Biochemist: What is the target, and where on it does the binder sit?

Structural biologist: It is a VCBS repeat-containing protein from Alteromonadales, possibly just one domain. The site is a set of strands and an adjoining loop, met by the third and fourth helices of a 72-residue minibinder. All structures here are computed, and every shift in binding is a model's judgment of a predicted interface, not a measurement.

Biochemist: The target sequence is: MDQNFAKRVPPQLALIISKDDERRLVVATNWDEMSHIVKVEAIDETSAIFVDNSGGSQRLNIRAKGDYNGDGIEDMLLSTSNTVEGGSYHSVDYFILTRLSSEASFTLLKQW

The starting binder, our first baseline, is: SELIARLEQNPIARQFLEEFLQAKREGNGEKIIEIFASVFDYFREEGEGGSSEAQELMDLFFRAFDEILEEQ

A model of the two together, with the target as the first chain:
């Protein structure tokens, strides 16, 4: 996983804390646009740490892959473990992402 | 673990857990995703109705699933 991955996934994966974040989410097209990812540290093939330009750090894990919606194209169950530098904030979120083709960007099916 | 033992006390939760463990043993990612979503839908509706037991069970499920998925 690299910085280009953040450009292909929905903006809902971003750390959303403020009212300004909520307003930006309405118009953003992808995670990178929302968070301005400045660093990606790959851990292994299923996990990486994405660092944004505001001190936020999100560990992304691919938890499972499979054709959840029956369209013949592999979907993903993801989790993010979210922290902010210098604070005690921590959260974990889960997402199911799908796409229409192997070349298309992912879209959000479910979030928890 | 204590998470699994507590989940097994509820027959519906036990059924979900058994199906999840079988899907993981088979490497069936499609089933893993389906079961994860089904647990959320089932117990979230109960928890939004004010049941604190349903919310606790849902939280226990996601923590147990996380532990199980981390096992290689």
């Amino acid at each position: 996983m690299d910085q280009n991955f953040a450009k292909r996934v929905p903006p809902q994966l971003a750390l959303i804390i403020s009212k300004d974040d909520e307003r930006r989410l309405v118009v953003a097209t992808n995670w990178d646009e929302m968070s301005h990812i400045v660093k990606v540290e790959a851990i292994d093939e299923t996990s990486a740490i994405f660092v944004d330009n505001s001190g936020g750090s999100q560990r992304l894990n691919i938890r499972a892959k499979g054709d959840y919606n029956g369209d013949g194209i592999e979907d993903m169950l993801l989790s993010t473990s979210n922290t902010v530098e210098g604070g005690s904030y921590h959260s974990v979120d889960y997402f199911i992402l799908t796409r229409l083709s192997s070349e298309a960007s992912f879209t959000l099916l479910k979030q928890w | 673990s204590e998470l699994i033992a507590r989940l097994e006390q509820n027959p519906i939760a036990r059924q979900f857990l058994e199906e999840f463990l079988q899907a993981k043993r088979e490497g069936n990612g499609e089933k893993i995703i389906e079961i994860f979503a089904s647990v959320f839908d089932y117990f979230r509706e109960e928890g939004e109705g004010g049941s604190s037991e349903a919310q606790e069970l849902m939280d226990l499920f996601f923590r147990a699933f996380d532990e199980i998925l981390e096992e290689q």

What happens when binder Ile33 goes to Met and Leu69 to Phe?

Structural biologist: The pair is predicted to be beneficial and becomes the baseline. Met33, in helix 3, keeps the target's Lys65, Gly66, Tyr68 and Leu77, trading Ala64 and Ile96 for Asp75 and Met76. In helix 4, Leu69 only grazed target Arg63, whereas Phe69 rests against Arg63, Leu77 and Tyr94. Longer or broader side chains may fit this surface better, but neither change can be credited alone.

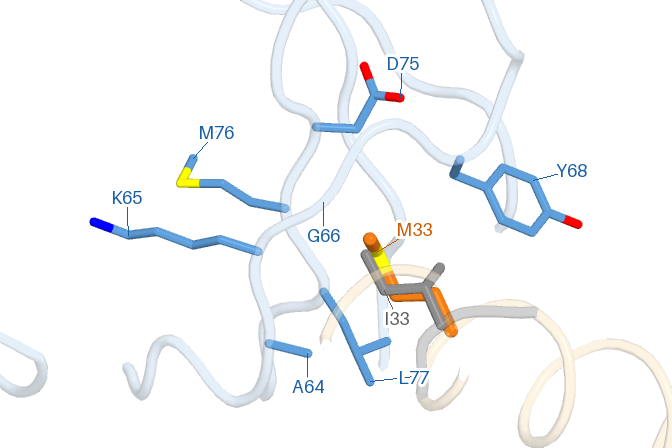
Ile33 to Met by target Ala64, Lys65, Gly66, Tyr68, Asp75, Met76 and Leu77, with the old side chain gray, the new one orange and target residues blue. Dashes in these pictures mark polar contacts in a single prediction; the text counts only contacts that most of the models share.

Biochemist: And binder Phe40 to Leu, in helix 3?

Structural biologist: That is predicted to be deleterious. Leu40 keeps target Trp112 and adds Tyr94, but binder Phe36 loses both of those aromatics, which may outweigh the gain. Phe40 stays.

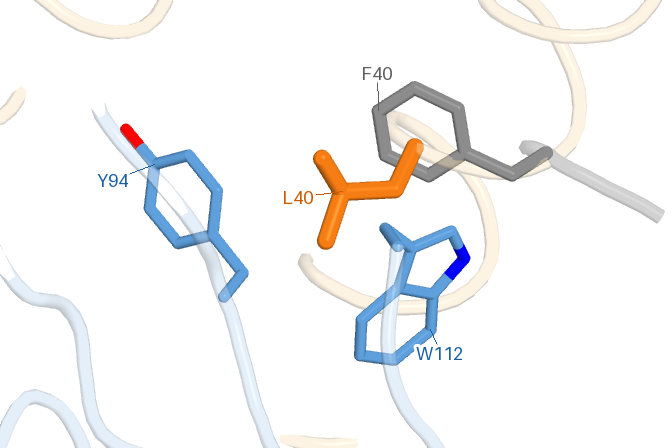
Phe40 to Leu, with target Tyr94 and Trp112.

Biochemist: What about binder Phe65 to Met, in helix 4?

Structural biologist: The prediction is deleterious. Phe65 has no consistent target contact, and Met65 only brushes target Tyr94. Binder Asp41 loses its salt bridge to target Lys110, and binder Phe69 leaves target Leu77, so the ring may support the interface from within the binder.

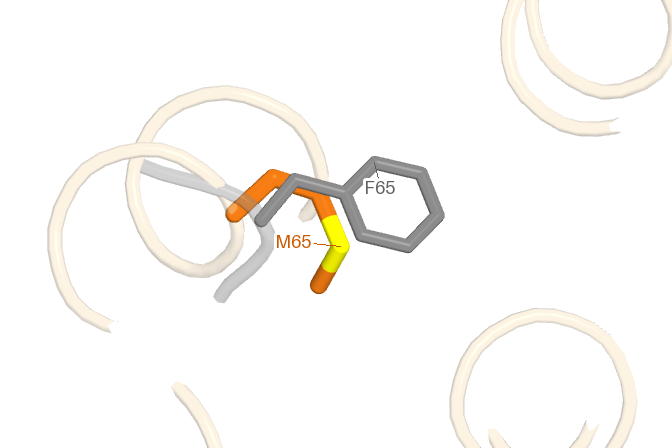
Phe65 to Met, with no target residue near enough to draw.

Biochemist: How does binder Phe62 to Lys fare?

Structural biologist: It is predicted to be neutral, so Phe62 remains. The ring, in helix 4, lies against target Val92 and Tyr94. Lysine meets Tyr94 and Trp112 and hydrogen-bonds to Tyr94 through its backbone. Its long hydrocarbon stem probably replaces some of the ring's packing.

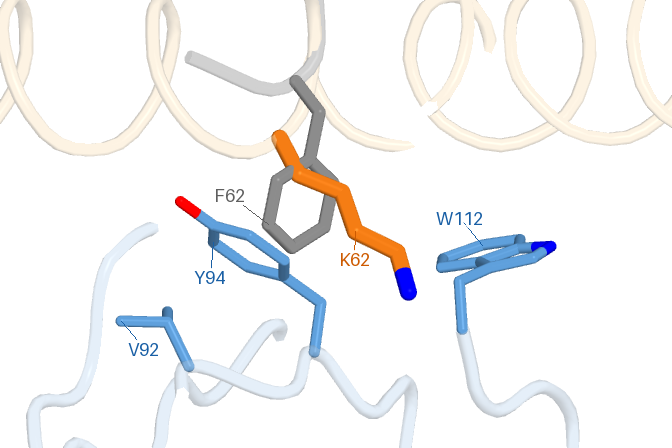
Phe62 to Lys, with target Val92, Tyr94 and Trp112.

Biochemist: Suppose binder Ala37 goes to Lys and Phe69 back to Leu.

Structural biologist: Together they are predicted to be strongly deleterious, and no reliable complex emerges. Ala37, in helix 3, fits against target Tyr68, Lys110 and Trp112, where lysine could bring crowding and charge repulsion. Leu69 also gives up the ring that covered target Arg63, Leu77 and Tyr94, so the blame cannot be divided.

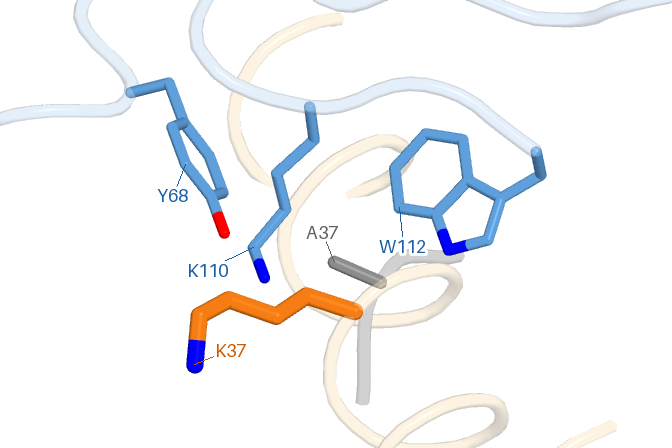
Ala37 to Lys, laid onto the baseline's pose, with target Tyr68, Lys110 and Trp112.

Biochemist: What does binder Phe36 to Met do?

Structural biologist: It comes out neutral in the prediction and is not kept. Phe36, in helix 3, contacts target Leu77, Tyr94 and Trp112. Methionine retains Leu77 and Tyr94, and seems long and flexible enough to stand in for the ring.

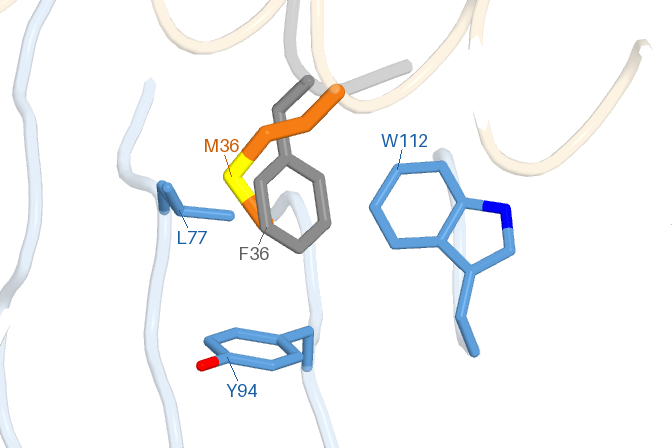
Phe36 to Met, with target Leu77, Tyr94 and Trp112.

Biochemist: And Phe36 to Met along with binder Phe69 to Glu?

Structural biologist: This variant is predicted to be deleterious. Met36 touches target Leu77, Tyr94 and Trp112, but Glu69 makes no lasting contact, even with target Arg63 nearby. Since Met36 alone is neutral, the cost probably comes from replacing hydrophobic packing at 69 with a charge.

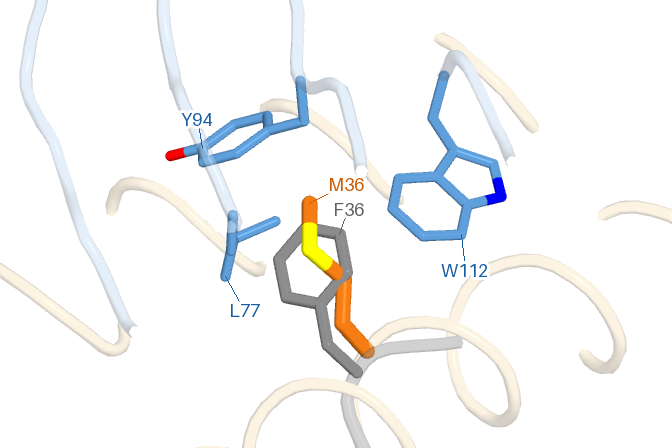
Phe36 to Met, with target Leu77, Tyr94 and Trp112.

Biochemist: What of binder Met58 to Tyr, in helix 4?

Structural biologist: That is predicted to be beneficial, and Tyr58 joins the baseline. Met58 has no regular contact with the target, while tyrosine just reaches target Trp112. So light a touch does not fully explain the gain.

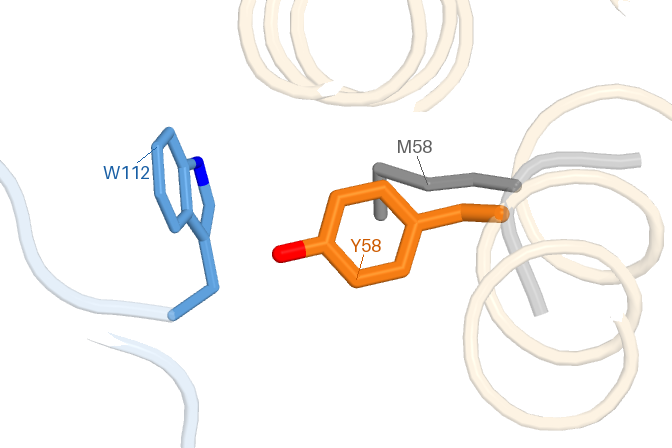
Met58 to Tyr, with target Trp112.

Biochemist: Binder Asp41 to Trp, in helix 3?

Structural biologist: A deleterious change, by the prediction. The salt bridge to target Lys110 disappears and tryptophan settles against nothing on the target, apparently giving up a charge pair for no return.

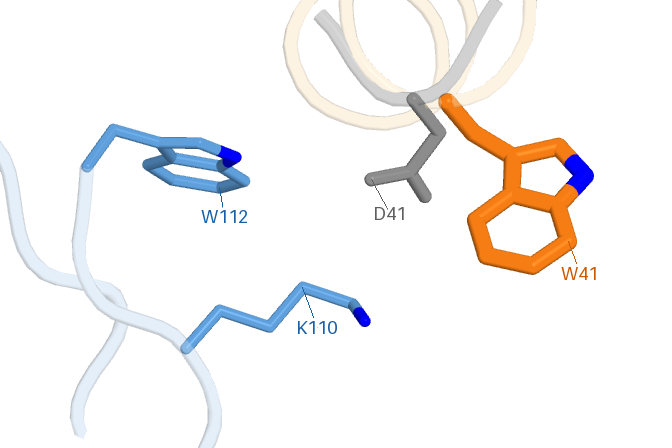
Asp41 to Trp, with target Lys110 and Trp112.

Biochemist: And binder Asp66 to Leu, in helix 4?

Structural biologist: It is predicted to be beneficial and is carried forward. Asp66 forms a salt bridge with target Arg63 and a hydrogen bond with Tyr94. Leucine loses the bridge and bonds to Tyr94 through its backbone. The contacts leave the gain unexplained, though a nonpolar side chain may be easier to bury near target Val92 and Tyr94.

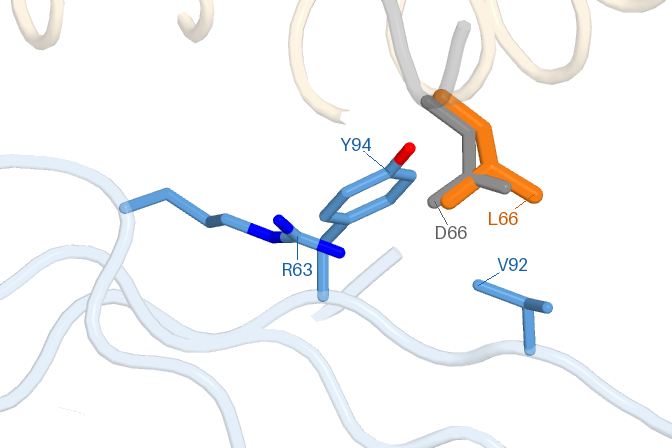
Asp66 to Leu, with target Arg63, Val92 and Tyr94.

Biochemist: What if binder Ile32 goes to Lys and Asp41 to Ser?

Structural biologist: The combination is predicted to be severely deleterious, with no dependable binding pose. Ile32, in helix 3, makes a nonpolar contact with target Ala64, which may suit lysine poorly, and serine cannot form a salt bridge with target Lys110. Either could be responsible.

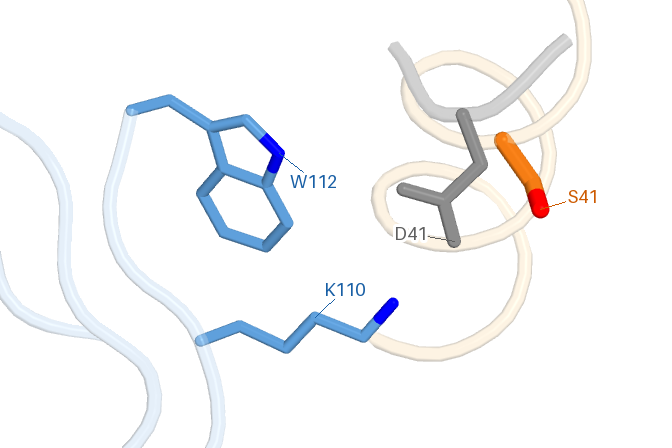
Asp41 to Ser, laid onto the baseline's pose, with target Lys110 and Trp112.

Biochemist: How about binder Glu30 to Asp, in helix 3?

Structural biologist: It is predicted to be deleterious. Glu30 leans on Asp67 in the target's loop, while the shorter aspartate hydrogen-bonds to that residue's backbone. Binder Glu34 also loses target Tyr68, so the new bond may come at the expense of packing along the loop.

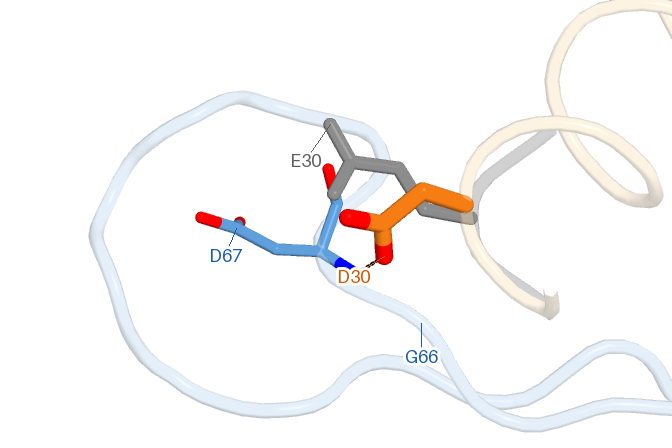
Glu30 to Asp, with target Gly66 and Asp67.

Biochemist: Then binder Glu30 to Val, with Phe69 to Trp?

Structural biologist: Predicted to be strongly deleterious, this pair yields no trustworthy complex. Valine may be too short to reach target Asp67, and tryptophan too large for Phe69's place on target Arg63 and Leu77. Their effects cannot be separated.

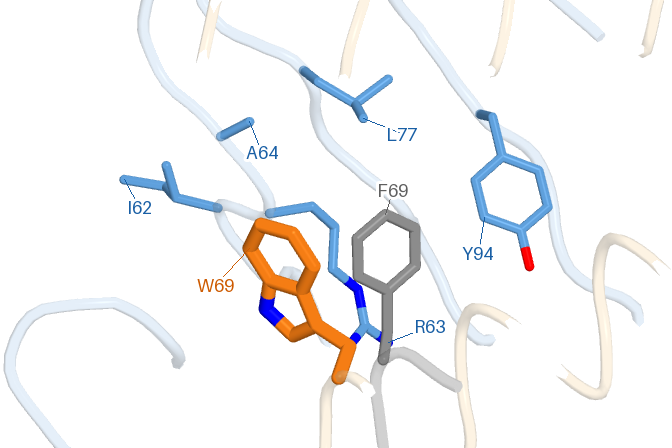
Phe69 to Trp, with target Ile62, Arg63, Ala64, Leu77 and Tyr94.

Biochemist: What does binder Phe40 to Leu do on the present baseline?

Structural biologist: Here it is predicted to be beneficial, and it is kept. Leucine contacts target Trp112 as the ring did, and binder Asp41 now both packs against and hydrogen-bonds to Trp112. This time binder Phe36 holds on to target Tyr94 and Trp112. The baseline has since acquired Tyr58 and Leu66, so the value of a smaller residue at 40 seems to depend on its surroundings.

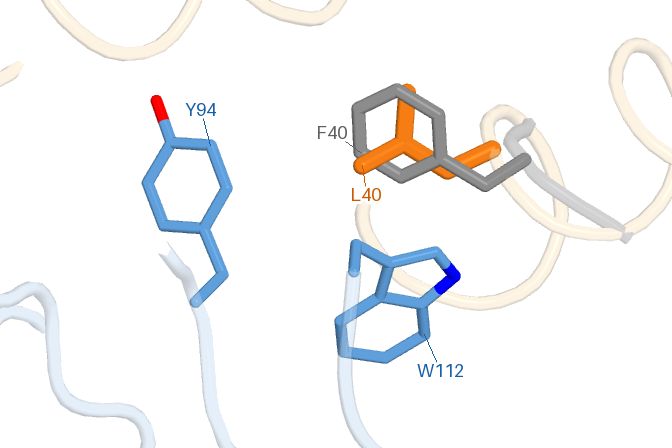
Phe40 to Leu, with target Tyr94 and Trp112.

Biochemist: And binder Glu30 to Phe plus Phe36 to Tyr?

Structural biologist: They are predicted to be highly deleterious. Phe30 meets target Tyr68 instead of Asp67. Tyr36 keeps target Leu77 but exchanges Tyr94 and Trp112 for Arg63, and binder Phe62 loses target Val92 and its backbone bond to Tyr94. The added hydroxyl may disturb a hydrophobic patch, though Phe30 could also contribute.

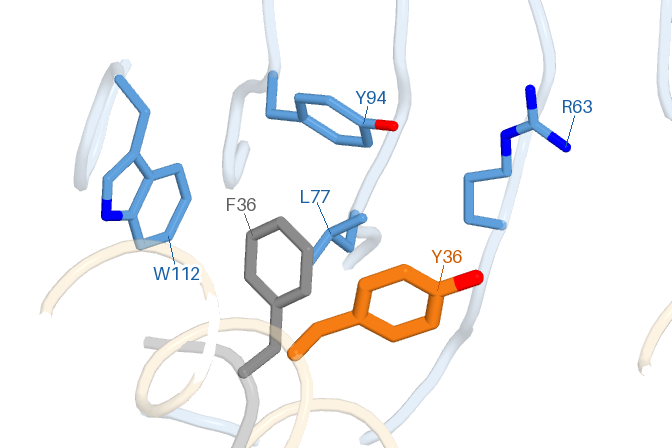
Phe36 to Tyr, with target Arg63, Leu77, Tyr94 and Trp112.

Biochemist: What about binder Phe36 to Leu by itself?

Structural biologist: That is predicted to be strongly deleterious, leaving the binder without a credible placement. Leucine is hydrophobic, but perhaps lacks the reach of phenylalanine or methionine across target Leu77, Tyr94 and Trp112.

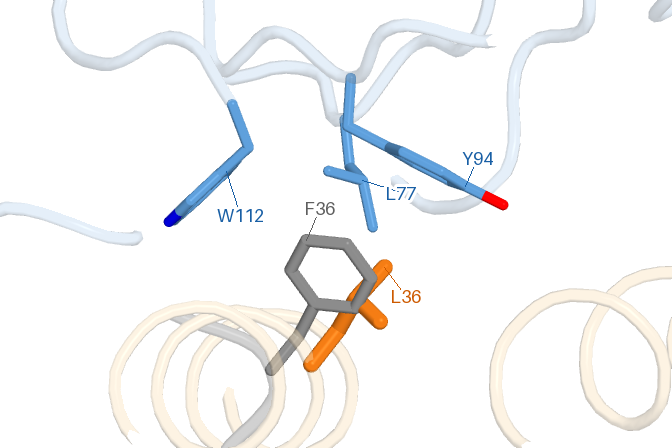
Phe36 to Leu, with target Leu77, Tyr94 and Trp112.

Biochemist: And Phe36 to Ile?

Structural biologist: The prediction is again strongly deleterious. Isoleucine only skims target Leu77 and Trp112 and misses Tyr94, while binder Met33 loses target Ala64. A short, branched side chain seems unable to fill this space.

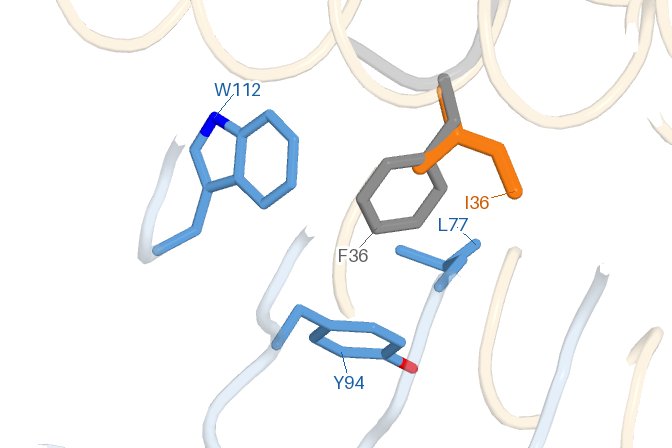
Phe36 to Ile, with target Leu77, Tyr94 and Trp112.

Biochemist: Suppose binder Asp41 goes to Asn and Leu66 to Pro.

Structural biologist: The variant is predicted to be severely deleterious, and its docking is uncertain. Asparagine removes the charge that pairs with target Lys110. Proline could distort helix 4 where Leu66, in this baseline, touches target Val92 and bonds to Tyr94. Both are plausible causes.

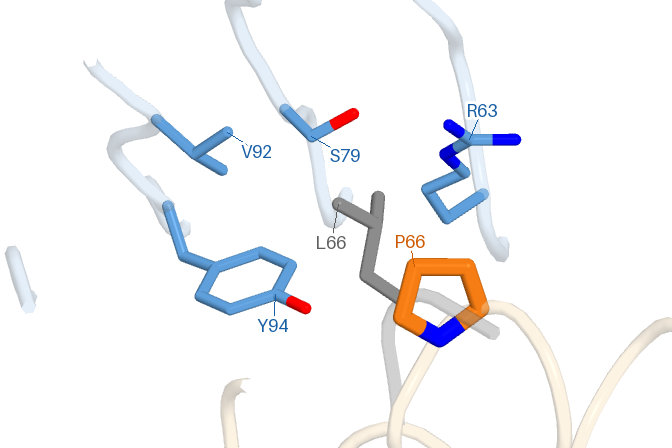
Leu66 to Pro, laid onto the baseline's pose, with target Arg63, Ser79, Val92 and Tyr94.

Biochemist: And binder Gly29 to Trp with Asp41 to Ile?

Structural biologist: That is predicted to be strongly deleterious, with no convincing complex. Gly29, in helix 3, just grazes target Ala64, Lys65 and Gly66, where tryptophan may find no room. Isoleucine can supply neither Asp41's salt bridge to target Lys110 nor its hydrogen bond to Trp112. Neither change is isolated.

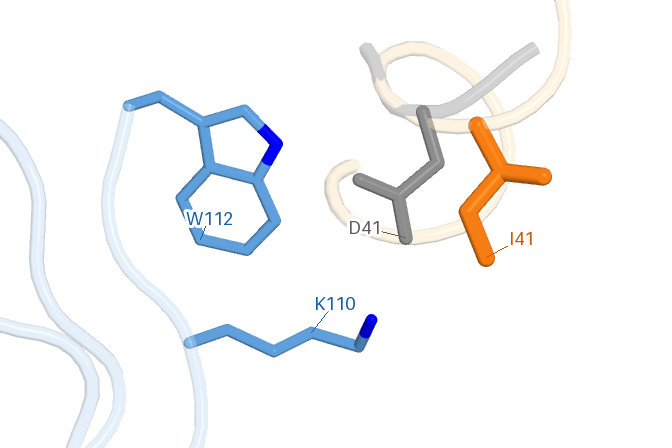
Asp41 to Ile, laid onto the baseline's pose, with target Lys110 and Trp112.

Biochemist: Which design is best overall?

Structural biologist: The one carrying Met33, Leu40, Tyr58, Leu66 and Phe69. It is predicted to be far better than the start, and its interface is modelled with confidence. Its sequence is: SELIARLEQNPIARQFLEEFLQAKREGNGEKIMEIFASVLDYFREEGEGGSSEAQELYDLFFRAFLEIFEEQ

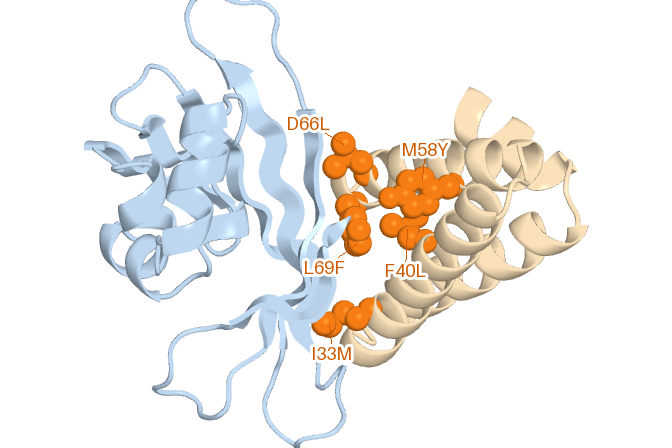
The final complex, with the target pale blue, the binder pale orange and side chains that differ from the start as orange spheres.

Biochemist: So what does this target want from a binder?

Structural biologist: The predictions favor a hydrophobic core over target Leu77, Tyr94 and Trp112. Binder position 36 needs reach, from phenylalanine or, on an earlier baseline, methionine. Met33 spreads across the target's strands and loop, and Phe69 covers target Arg63 and Leu77, though those two were gained together. Leucine is preferred to aspartate at binder 66, and leucine helps at 40 with Tyr58 and Leu66 present. Binder 62 tolerates lysine, and aromatics are favored at 58 and 65 despite little direct contact.

Around that core, the predictions favor binder Asp41 paired with target Lys110 and Glu30 against target Asp67. In the final model, binder Glu70 also bridges to target Arg63, and binder Arg44 meets target Trp112 and the backbone of Gln111, though neither is varied.

The binder changes to avoid are leucine or isoleucine at 36, methionine at 65, aspartate at 30, glutamate at 69 and loss of the acid at 41. Bulk at 29, lysine at 32 or 37, tyrosine at 36, proline at 66 and tryptophan at 69 are suspect too, but each appears only alongside another change.